# Mutating a helical minibinder against a CBS domain-containing protein

A tyrosine sits in a loop one residue from the end of the target chain, offering both an aromatic ring and a hydrogen-bonding partner. The target is a CBS domain-containing protein from Pseudomonadota, and the rest of the site is mostly helical, with hydrophobic side chains interspersed among charged ones.

Target sequence: MLVDRVVPIAHKRLATIGYDAPLLKAARLLGGSSDLVVVCGPDGHLKGVITKTDIVRQVGRCQGSTCQIAVSSVMTEDVVICRPTDWLHDVWSIMKERRLKNIPVTDAESRPIGVLNARDALEALMLEVEQEETLLRDYVMCVGYR

Starting binder sequence: QSPDEIALERLYQTPPWKRLDRARREMIAAYREEFGEGSPPLNRLMARQGRVFREVIEAAGINIQ

Co-folded model of the target and the binder:
Amino acid sequence: MLVDRVVPIAHKRLATIGYDAPLLKAARLLGGSSDLVVVCGPDGHLKGVITKTDIVRQVGRCQGSTCQIAVSSVMTEDVVICRPTDWLHDVWSIMKERRLKNIPVTDAESRPIGVLNARDALEALMLEVEQEETLLRDYVMCVGYR
Amino acid sequence: QSPDEIALERLYQTPPWKRLDRARREMIAAYREEFGEGSPPLNRLMARQGRVFREVIEAAGINIQ
């Protein structure tokens, strides 16, 4: 199964912000329903990601008031990404190895098109197993195996 | 070796069986990583897959017990 099969679900998780936006704006997105915010340059390309951990780390450095620094100062730039043409099982293995709960999905031009959550990937892999069970059952029944 | 044992080994070598067995092993590994060894979700998955394999073997007319 390719990542392409889960892009519609991953797209619903997409949250983006401009790289020069204030950190507080990213904090509001992360305080809502988003677990990972994709930081984009002016060209729309992925430049980094920002998570709740990044916010907490920056708050620990502030001296009494909310930081108004740009998200680009705080974001993680060394980002693990996946593409619709990647095998979902391979992406799942990378997510397990790197202990990642969410990774961006990008197109060929590095524009973000979604955020793949580990639960969504696992659910899709389970649906594939159920399809293979049906195919095996049909194979045995149709060919009169013996 | 009995006729049932021969039929079972032949089933195990079929492409559909091999595809499911690979997918099953990958799913068990994923559940073990996500939920942990001995966890209720992992135990339920393994029991479900055991039932499916028994159903396929019986549907193939193979008597193993």

The binder has 65 residues, so every higher residue number below belongs to the target. Binder helix 1 meets that tyrosine, Y145. Helix 2 runs along the target from Y139 toward W92, and helix 3 lies beside it, against M126, E133 and L136. All structures and binding outcomes here are computed predictions, not measurements. Each mutant is built on and compared with the current lead, which at first is the starting binder.

## 1. R48Y

R48Y is predicted to underperform the current lead. On helix 3, R48 rests against target M126 and forms a salt bridge with E133. Tyrosine replaces a flexible, positive side chain with a rigid, neutral ring, which may suit this acidic patch poorly. The mutant cannot be placed reliably on the target, so its contacts are unknown. R48 stays.

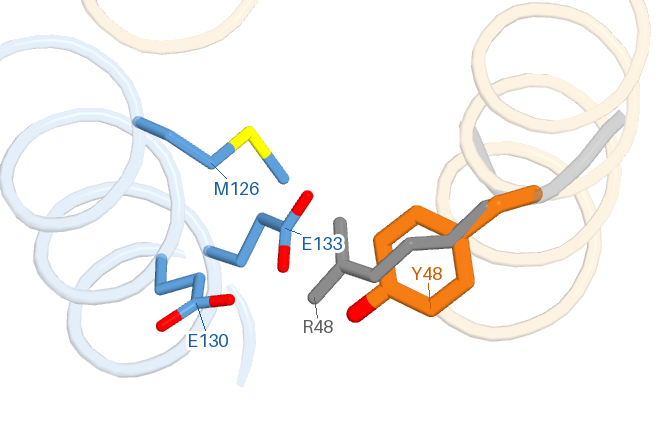
R48Y laid onto the earlier design's pose, with the old side chain gray, the new one orange, and target M126, E130 and E133 blue. In every panel, a dashed line is a polar contact in that particular model; the discussion ignores those that don't recur across predictions.

## 2. L45F/A60D

The L45F/A60D mutant is predicted to bind less tightly than the current lead. Both positions lie on helix 3, where L45 contacts target M126 and A60 contacts Y145. Phenylalanine could crowd the methionine, and aspartate could be uncomfortable against an aromatic ring. With simultaneous mutations and no dependable model of the complex, neither can be singled out. Both are dropped.

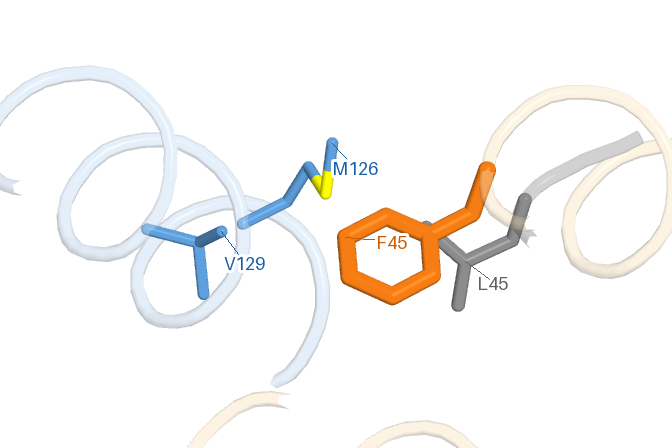
L45F superimposed on the earlier design's pose, beside target M126 and V129.

## 3. V56E

As far as predicted binding goes, V56E is detrimental. V56, on helix 3, makes a hydrophobic contact with target L136. The mutant's position is uncertain, but a likely cost is that glutamate would have to shed water to put its charge against a leucine. Valine is retained.

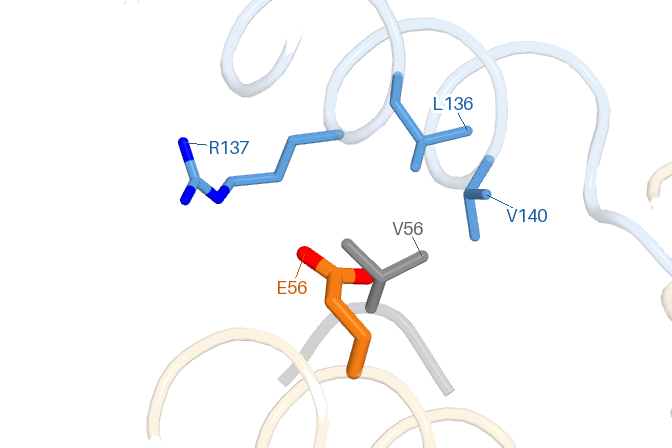
V56E laid onto the earlier design's pose, near target L136, R137 and V140.

## 4. I62V

For I62V, the predicted call is worse. I62 lies in the loop after helix 3 and only grazes target Y145 and R146. Valine is similar but one carbon smaller, and the mutant has no trustworthy placement. Such faint contacts do not explain the result, and the mutation is set aside.

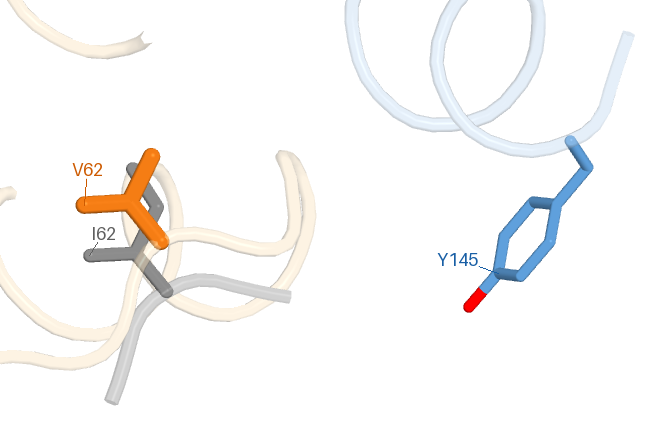
I62V, shown with target Y145.

## 5. R48V

Set against the current lead, R48V is computed to underperform. A short, branched valine cannot reproduce arginine's salt bridge to target E133 and may not reach M126. It is also less comfortable in a helix. These are possible explanations only, because the bound arrangement is unresolved. The starting binder remains the current lead.

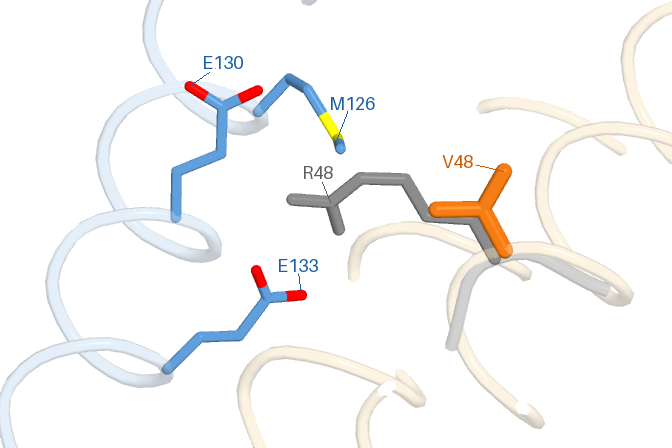
R48V superimposed on the earlier design's pose, with target M126, E130 and E133.

## 6. F35Y

The F35Y mutant is predicted to bind more tightly than the current lead. On helix 2, F35 merely brushes target L122, whereas Y35 lies against R119. The added hydroxyl plausibly makes the ring a better neighbour for arginine's polar head. Elsewhere, binder E34 gains contact with R119 and R48 with E130, while E26 leaves target H89, so the benefit may be spread across the interface. F35Y is carried forward.

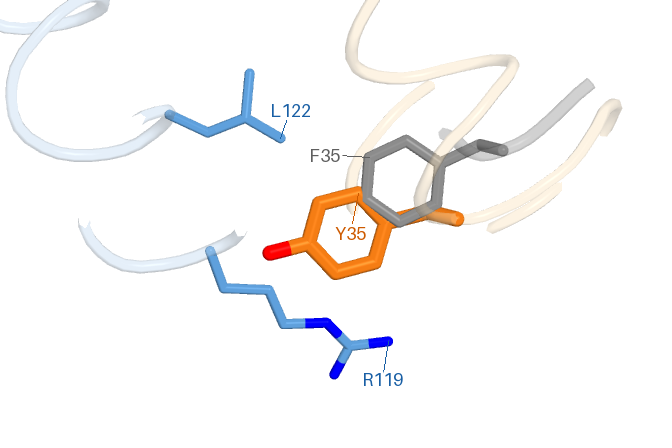
F35Y beside target R119 and L122.

## 7. L11I

In terms of predicted binding, L11I is strongly detrimental. L11, on helix 1, nestles against target Y145 and hydrogen-bonds to it through the backbone. Isoleucine has the same atoms as leucine but branches closer to the main chain, which could disturb both interactions. No reliable complex emerges to confirm this, though the result suggests that shape matters here as well as hydrophobicity. Leucine stays.

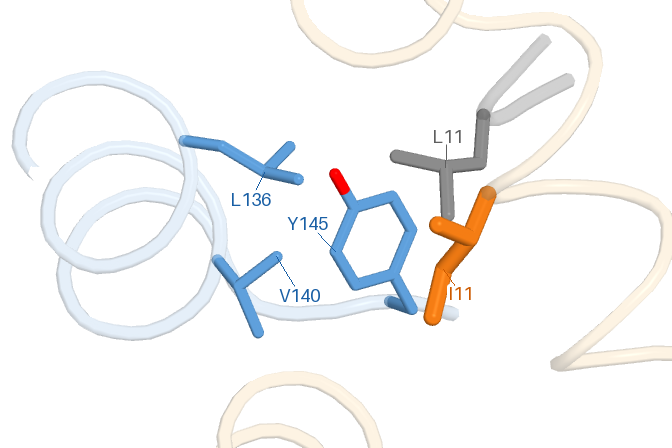
L11I with target L136, V140 and Y145.

## 8. L11I/R19E

The computed call on L11I/R19E is far worse. Besides altering the leucine next to target Y145, this mutant reverses the charge of R19, the helix 2 residue that pairs with target E132. Repulsion between glutamates is plausible, but the new contacts cannot be assigned. Since L11I alone already brings a large predicted loss, the contribution of R19E is unknown. Neither is kept.

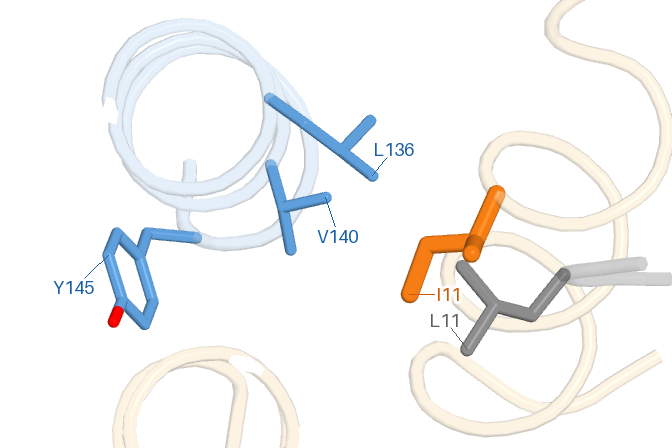
The L11I mutation of the double mutant, near target L136, V140 and Y145.

## 9. R19H

R19H falls short of the current lead in the predictions. Histidine still touches target E132, but the salt bridge made by arginine is gone. Histidine is shorter and mostly uncharged at neutral pH, so the comparison suggests that position 19 contributes through charge pairing more than through simple contact. R19 is retained.

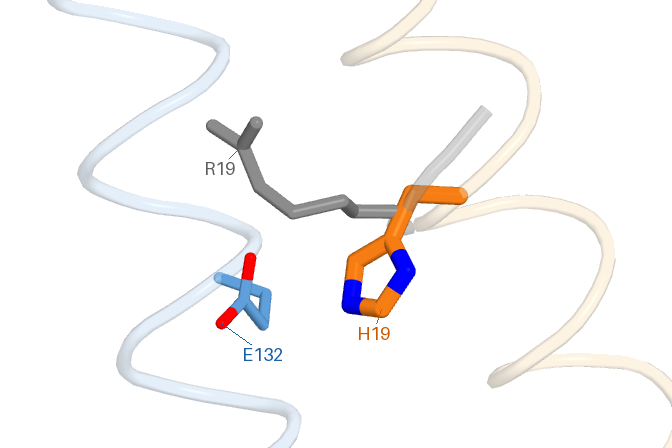
R19H next to target E132.

## 10. Y12Q

The Y12Q mutant is expected to bind more tightly than the current lead. Neither tyrosine nor glutamine makes a lasting target contact from this helix 1 position, and elsewhere binder A59 loses touch with target M141. The contacts therefore do not explain the gain. Glutamine may simply suit the binder's own helix better. Y12Q joins F35Y in the current lead.

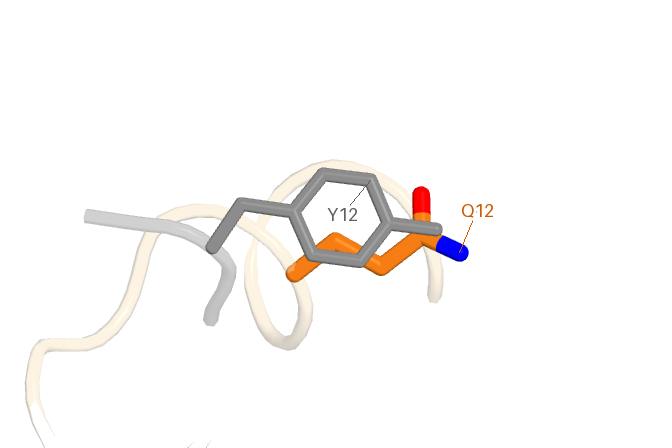
Y12Q, with no target residue close enough to be drawn.

## 11. E55D

As far as modelled binding goes, E55D is neutral. E55, on helix 3, forms a salt bridge with target R137. Aspartate keeps the charge but is one methylene shorter and has no persistent target contact. This ion pair apparently adds little, perhaps because water solvates the separated charges about as well. The current lead keeps E55.

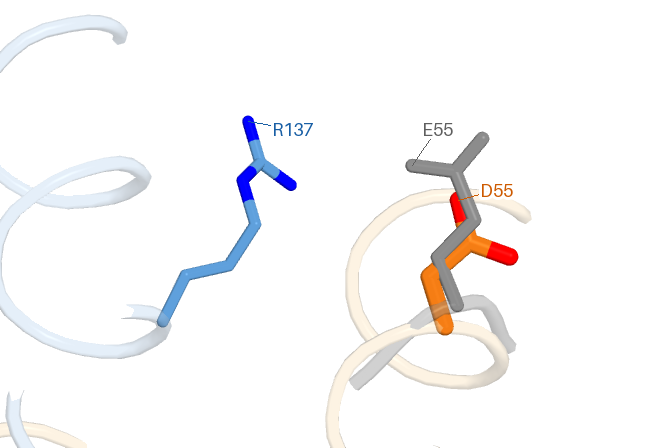
E55D, shown with target R137.

## 12. A23L

For A23L, the predicted call is no difference. A23, on helix 2, scarcely reaches target V129, while leucine contacts both V129 and E132. Binder Y31 also gains contact with M126, but R48 loses a salbridge-forming partnership with E130. The changes may offset one another, or each may count for little. Alanine remains.

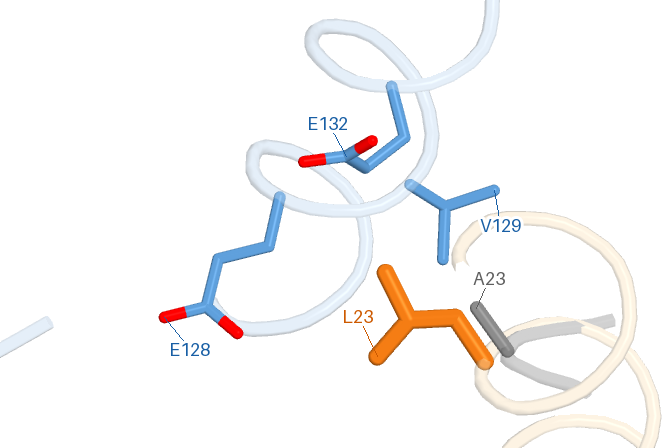
A23L among target E128, V129 and E132.

## 13. L20K

L20K is modelled as underperforming the current lead. On helix 2, lysine touches the same target residues as leucine: E132, E133 and L136. It forms no salt bridge with either glutamate, so its charge may be partly buried without compensation.

Farther along the helix, binder A23 gains contact with target E128 and V129, and E26 with H89, while E34 and Y35 both let go of R119. That pattern hints at an unfavorable shift of helix 2. L20 is kept.

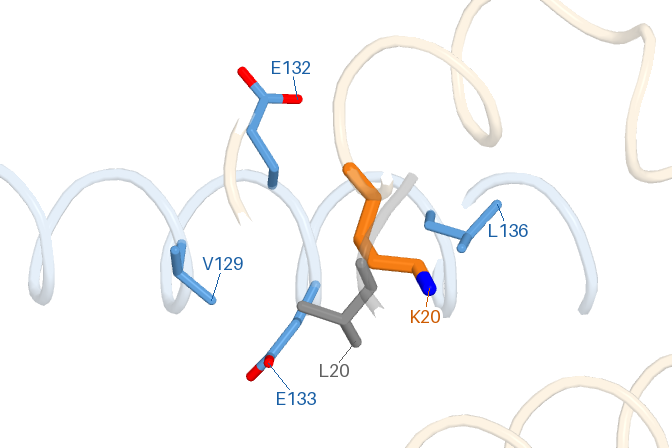
L20K with target V129, E132, E133 and L136.

## 14. R24F

The R24F mutant is predicted to hold the target more tightly than the current lead. R24, on helix 2, has no stable partner across the interface, whereas phenylalanine settles against target V129 and E133. The ring probably covers the valine and the nonpolar stem of the glutamate, extending the hydrophobic surface between binder L20 and M27. R24F is carried forward.

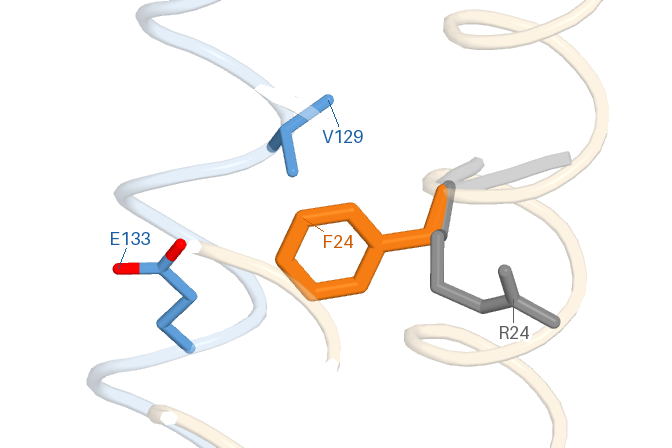
R24F beside target V129 and E133.

## 15. A30D/E33Y

For predicted binding, A30D/E33Y is beneficial. Before the change, A30 touches target W92 and L122, and E33, a turn farther along helix 2, touches K96. D30 keeps alanine's contacts and adds a hydrogen bond to W92 and a salt bridge with K96. Y33 lies against both W92 and K96. Elsewhere, binder Y35 loses a hydrogen bond to target E123.

An acid and an aromatic ring seem a good match for this tryptophan and lysine, but neither mutation is tested alone, so the credit belongs to the pair. Both enter the current lead.

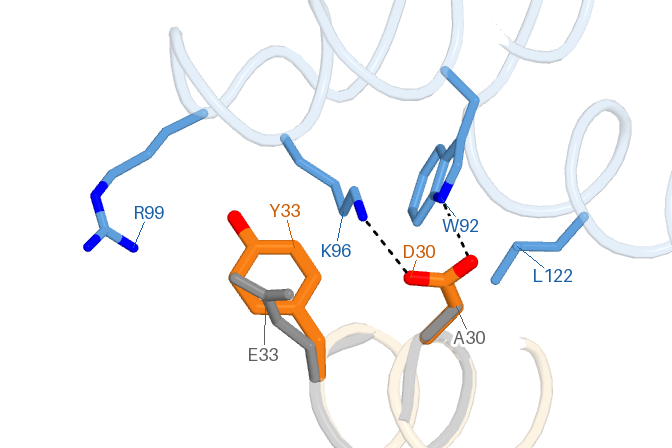
A30D/E33Y with target W92, K96, R99 and L122.

## 16. V56I

The computed call on V56I is no difference. Isoleucine preserves the helix 3 contact with target L136 and also reaches R137, while binder F53 loses its contact with L136. Taken with V56E, this suggests that staying nonpolar matters more at position 56 than a small change in size. Valine stays.

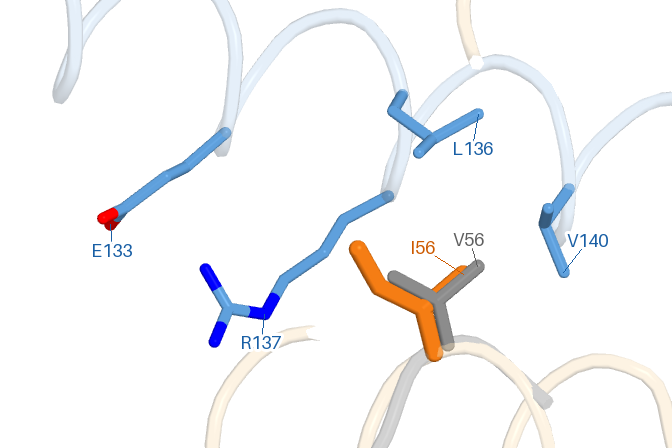
V56I near target E133, L136, R137 and V140.

## 17. R48N

R48N is predicted to match the current lead. Here R48 forms salt bridges with target E130 and E133, whereas asparagine makes no sustained target contact. Binder A23 gains contact with V129, and F24 loses contact with E133.

This cautions against blaming the R48Y and R48V results on lost charge alone. A small polar residue may be tolerated where a ring or a branched side chain is not, or the mutations adopted since may make R48 dispensable. The differing backgrounds leave both readings open. R48 is retained.

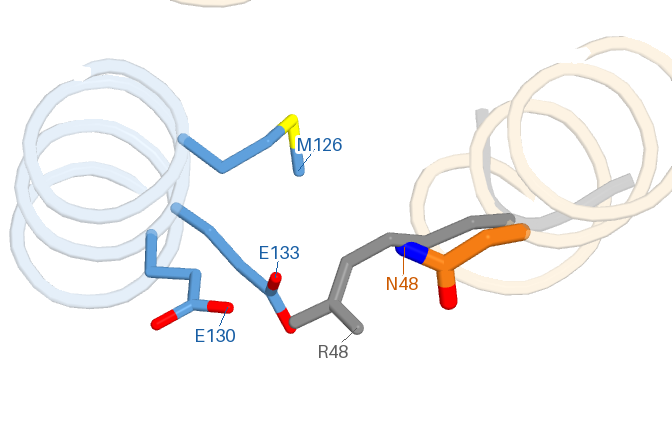
R48N with target M126, E130 and E133.

## 18. E34D

The E34D mutant is expected to bind less tightly than the current lead. E34, on helix 2, lies against target R119 and L122 and forms a salt bridge with R119. Aspartate keeps the bridge and the L122 contact but loses the packing along R119. Glutamate's extra methylene thus seems to provide a fit that charge alone does not. E34 stays.

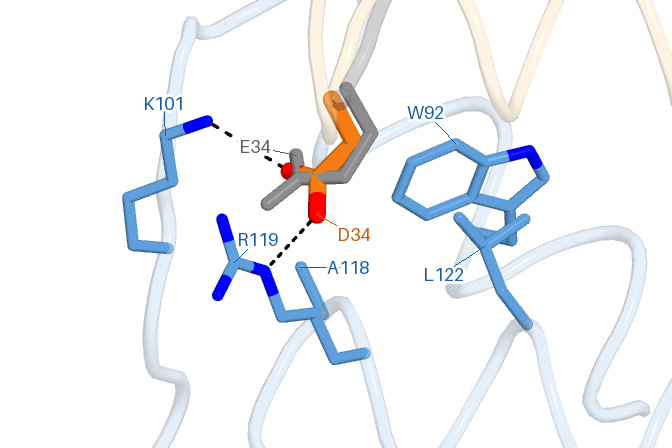
E34D amid target W92, K101, A118, R119 and L122.

## 19. R10F/A59M

As far as predicted binding goes, R10F/A59M is neutral. On helix 1, R10 only skims target Y145, and phenylalanine finds no steady partner. On helix 3, A59 is at the edge of contact with V140 and M141, while the longer methionine rests against R137 and M141. Binder L11 also loses its packing against Y145. Gains and losses may cancel, but the individual effects cannot be separated. Neither mutation is adopted.

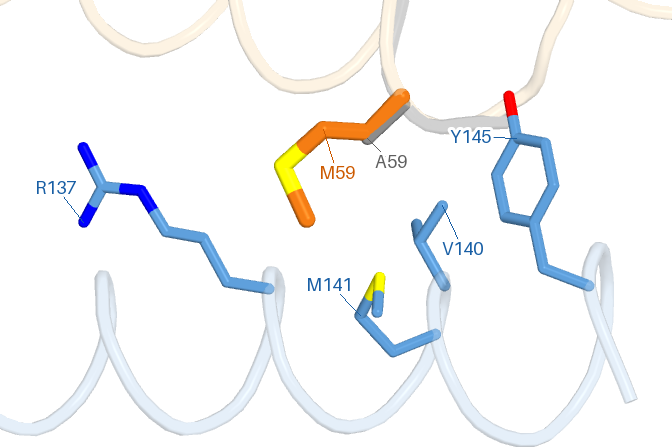
A59M near target R137, V140, M141 and Y145.

## The final design and what this target wants

The best design overall carries Y12Q/R24F/A30D/E33Y/F35Y. It is predicted to bind far better than the starting binder, and its interface is modelled with confidence.

Final binder sequence: QSPDEIALERLQQTPPWKRLDRAFREMIADYRYEYGEGSPPLNRLMARQGRVFREVIEAAGINIQ

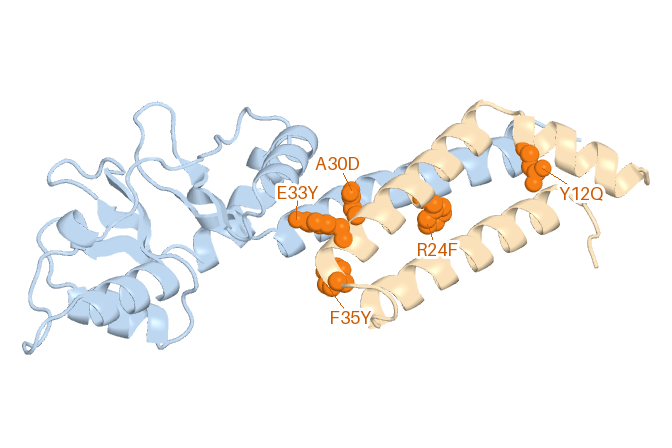
The whole final complex, with the target pale blue, the binder pale orange, and side chains that differ from the start as orange spheres.

The predictions favor a nonpolar binder face along target L122, L125, M126, V129 and L136. That means leucine at binder position 20, phenylalanine at 24, and valine or isoleucine at 56. Binder P16, W17, M27, Y31 and F53 also line this surface, although no mutant tests them. At target Y145, the preferred partner is leucine at position 11, where even isoleucine brings a large predicted loss.

Around target W92, K96 and R119, the predictions favor acids alongside aromatic rings: binder D30 and Y33 as a pair, the full reach of glutamate at 34, and tyrosine at 35. Arginine is preferred at 19, opposite target E132. Away from the interface, glutamine is favored over tyrosine at 12, for reasons the contacts do not reveal.

The changes the predictions disfavor include lysine at 20, glutamate at 56, shorter side chains at 19, 34 or 62, the L45F/A60D pair, and, at least in the starting background, tyrosine or valine at 48. Not every contact is equally valuable. The salt bridges from binder E55 and R48 can each be lost in a later lead with little predicted effect, and the extra contacts made by L23 or I56 bring no predicted gain.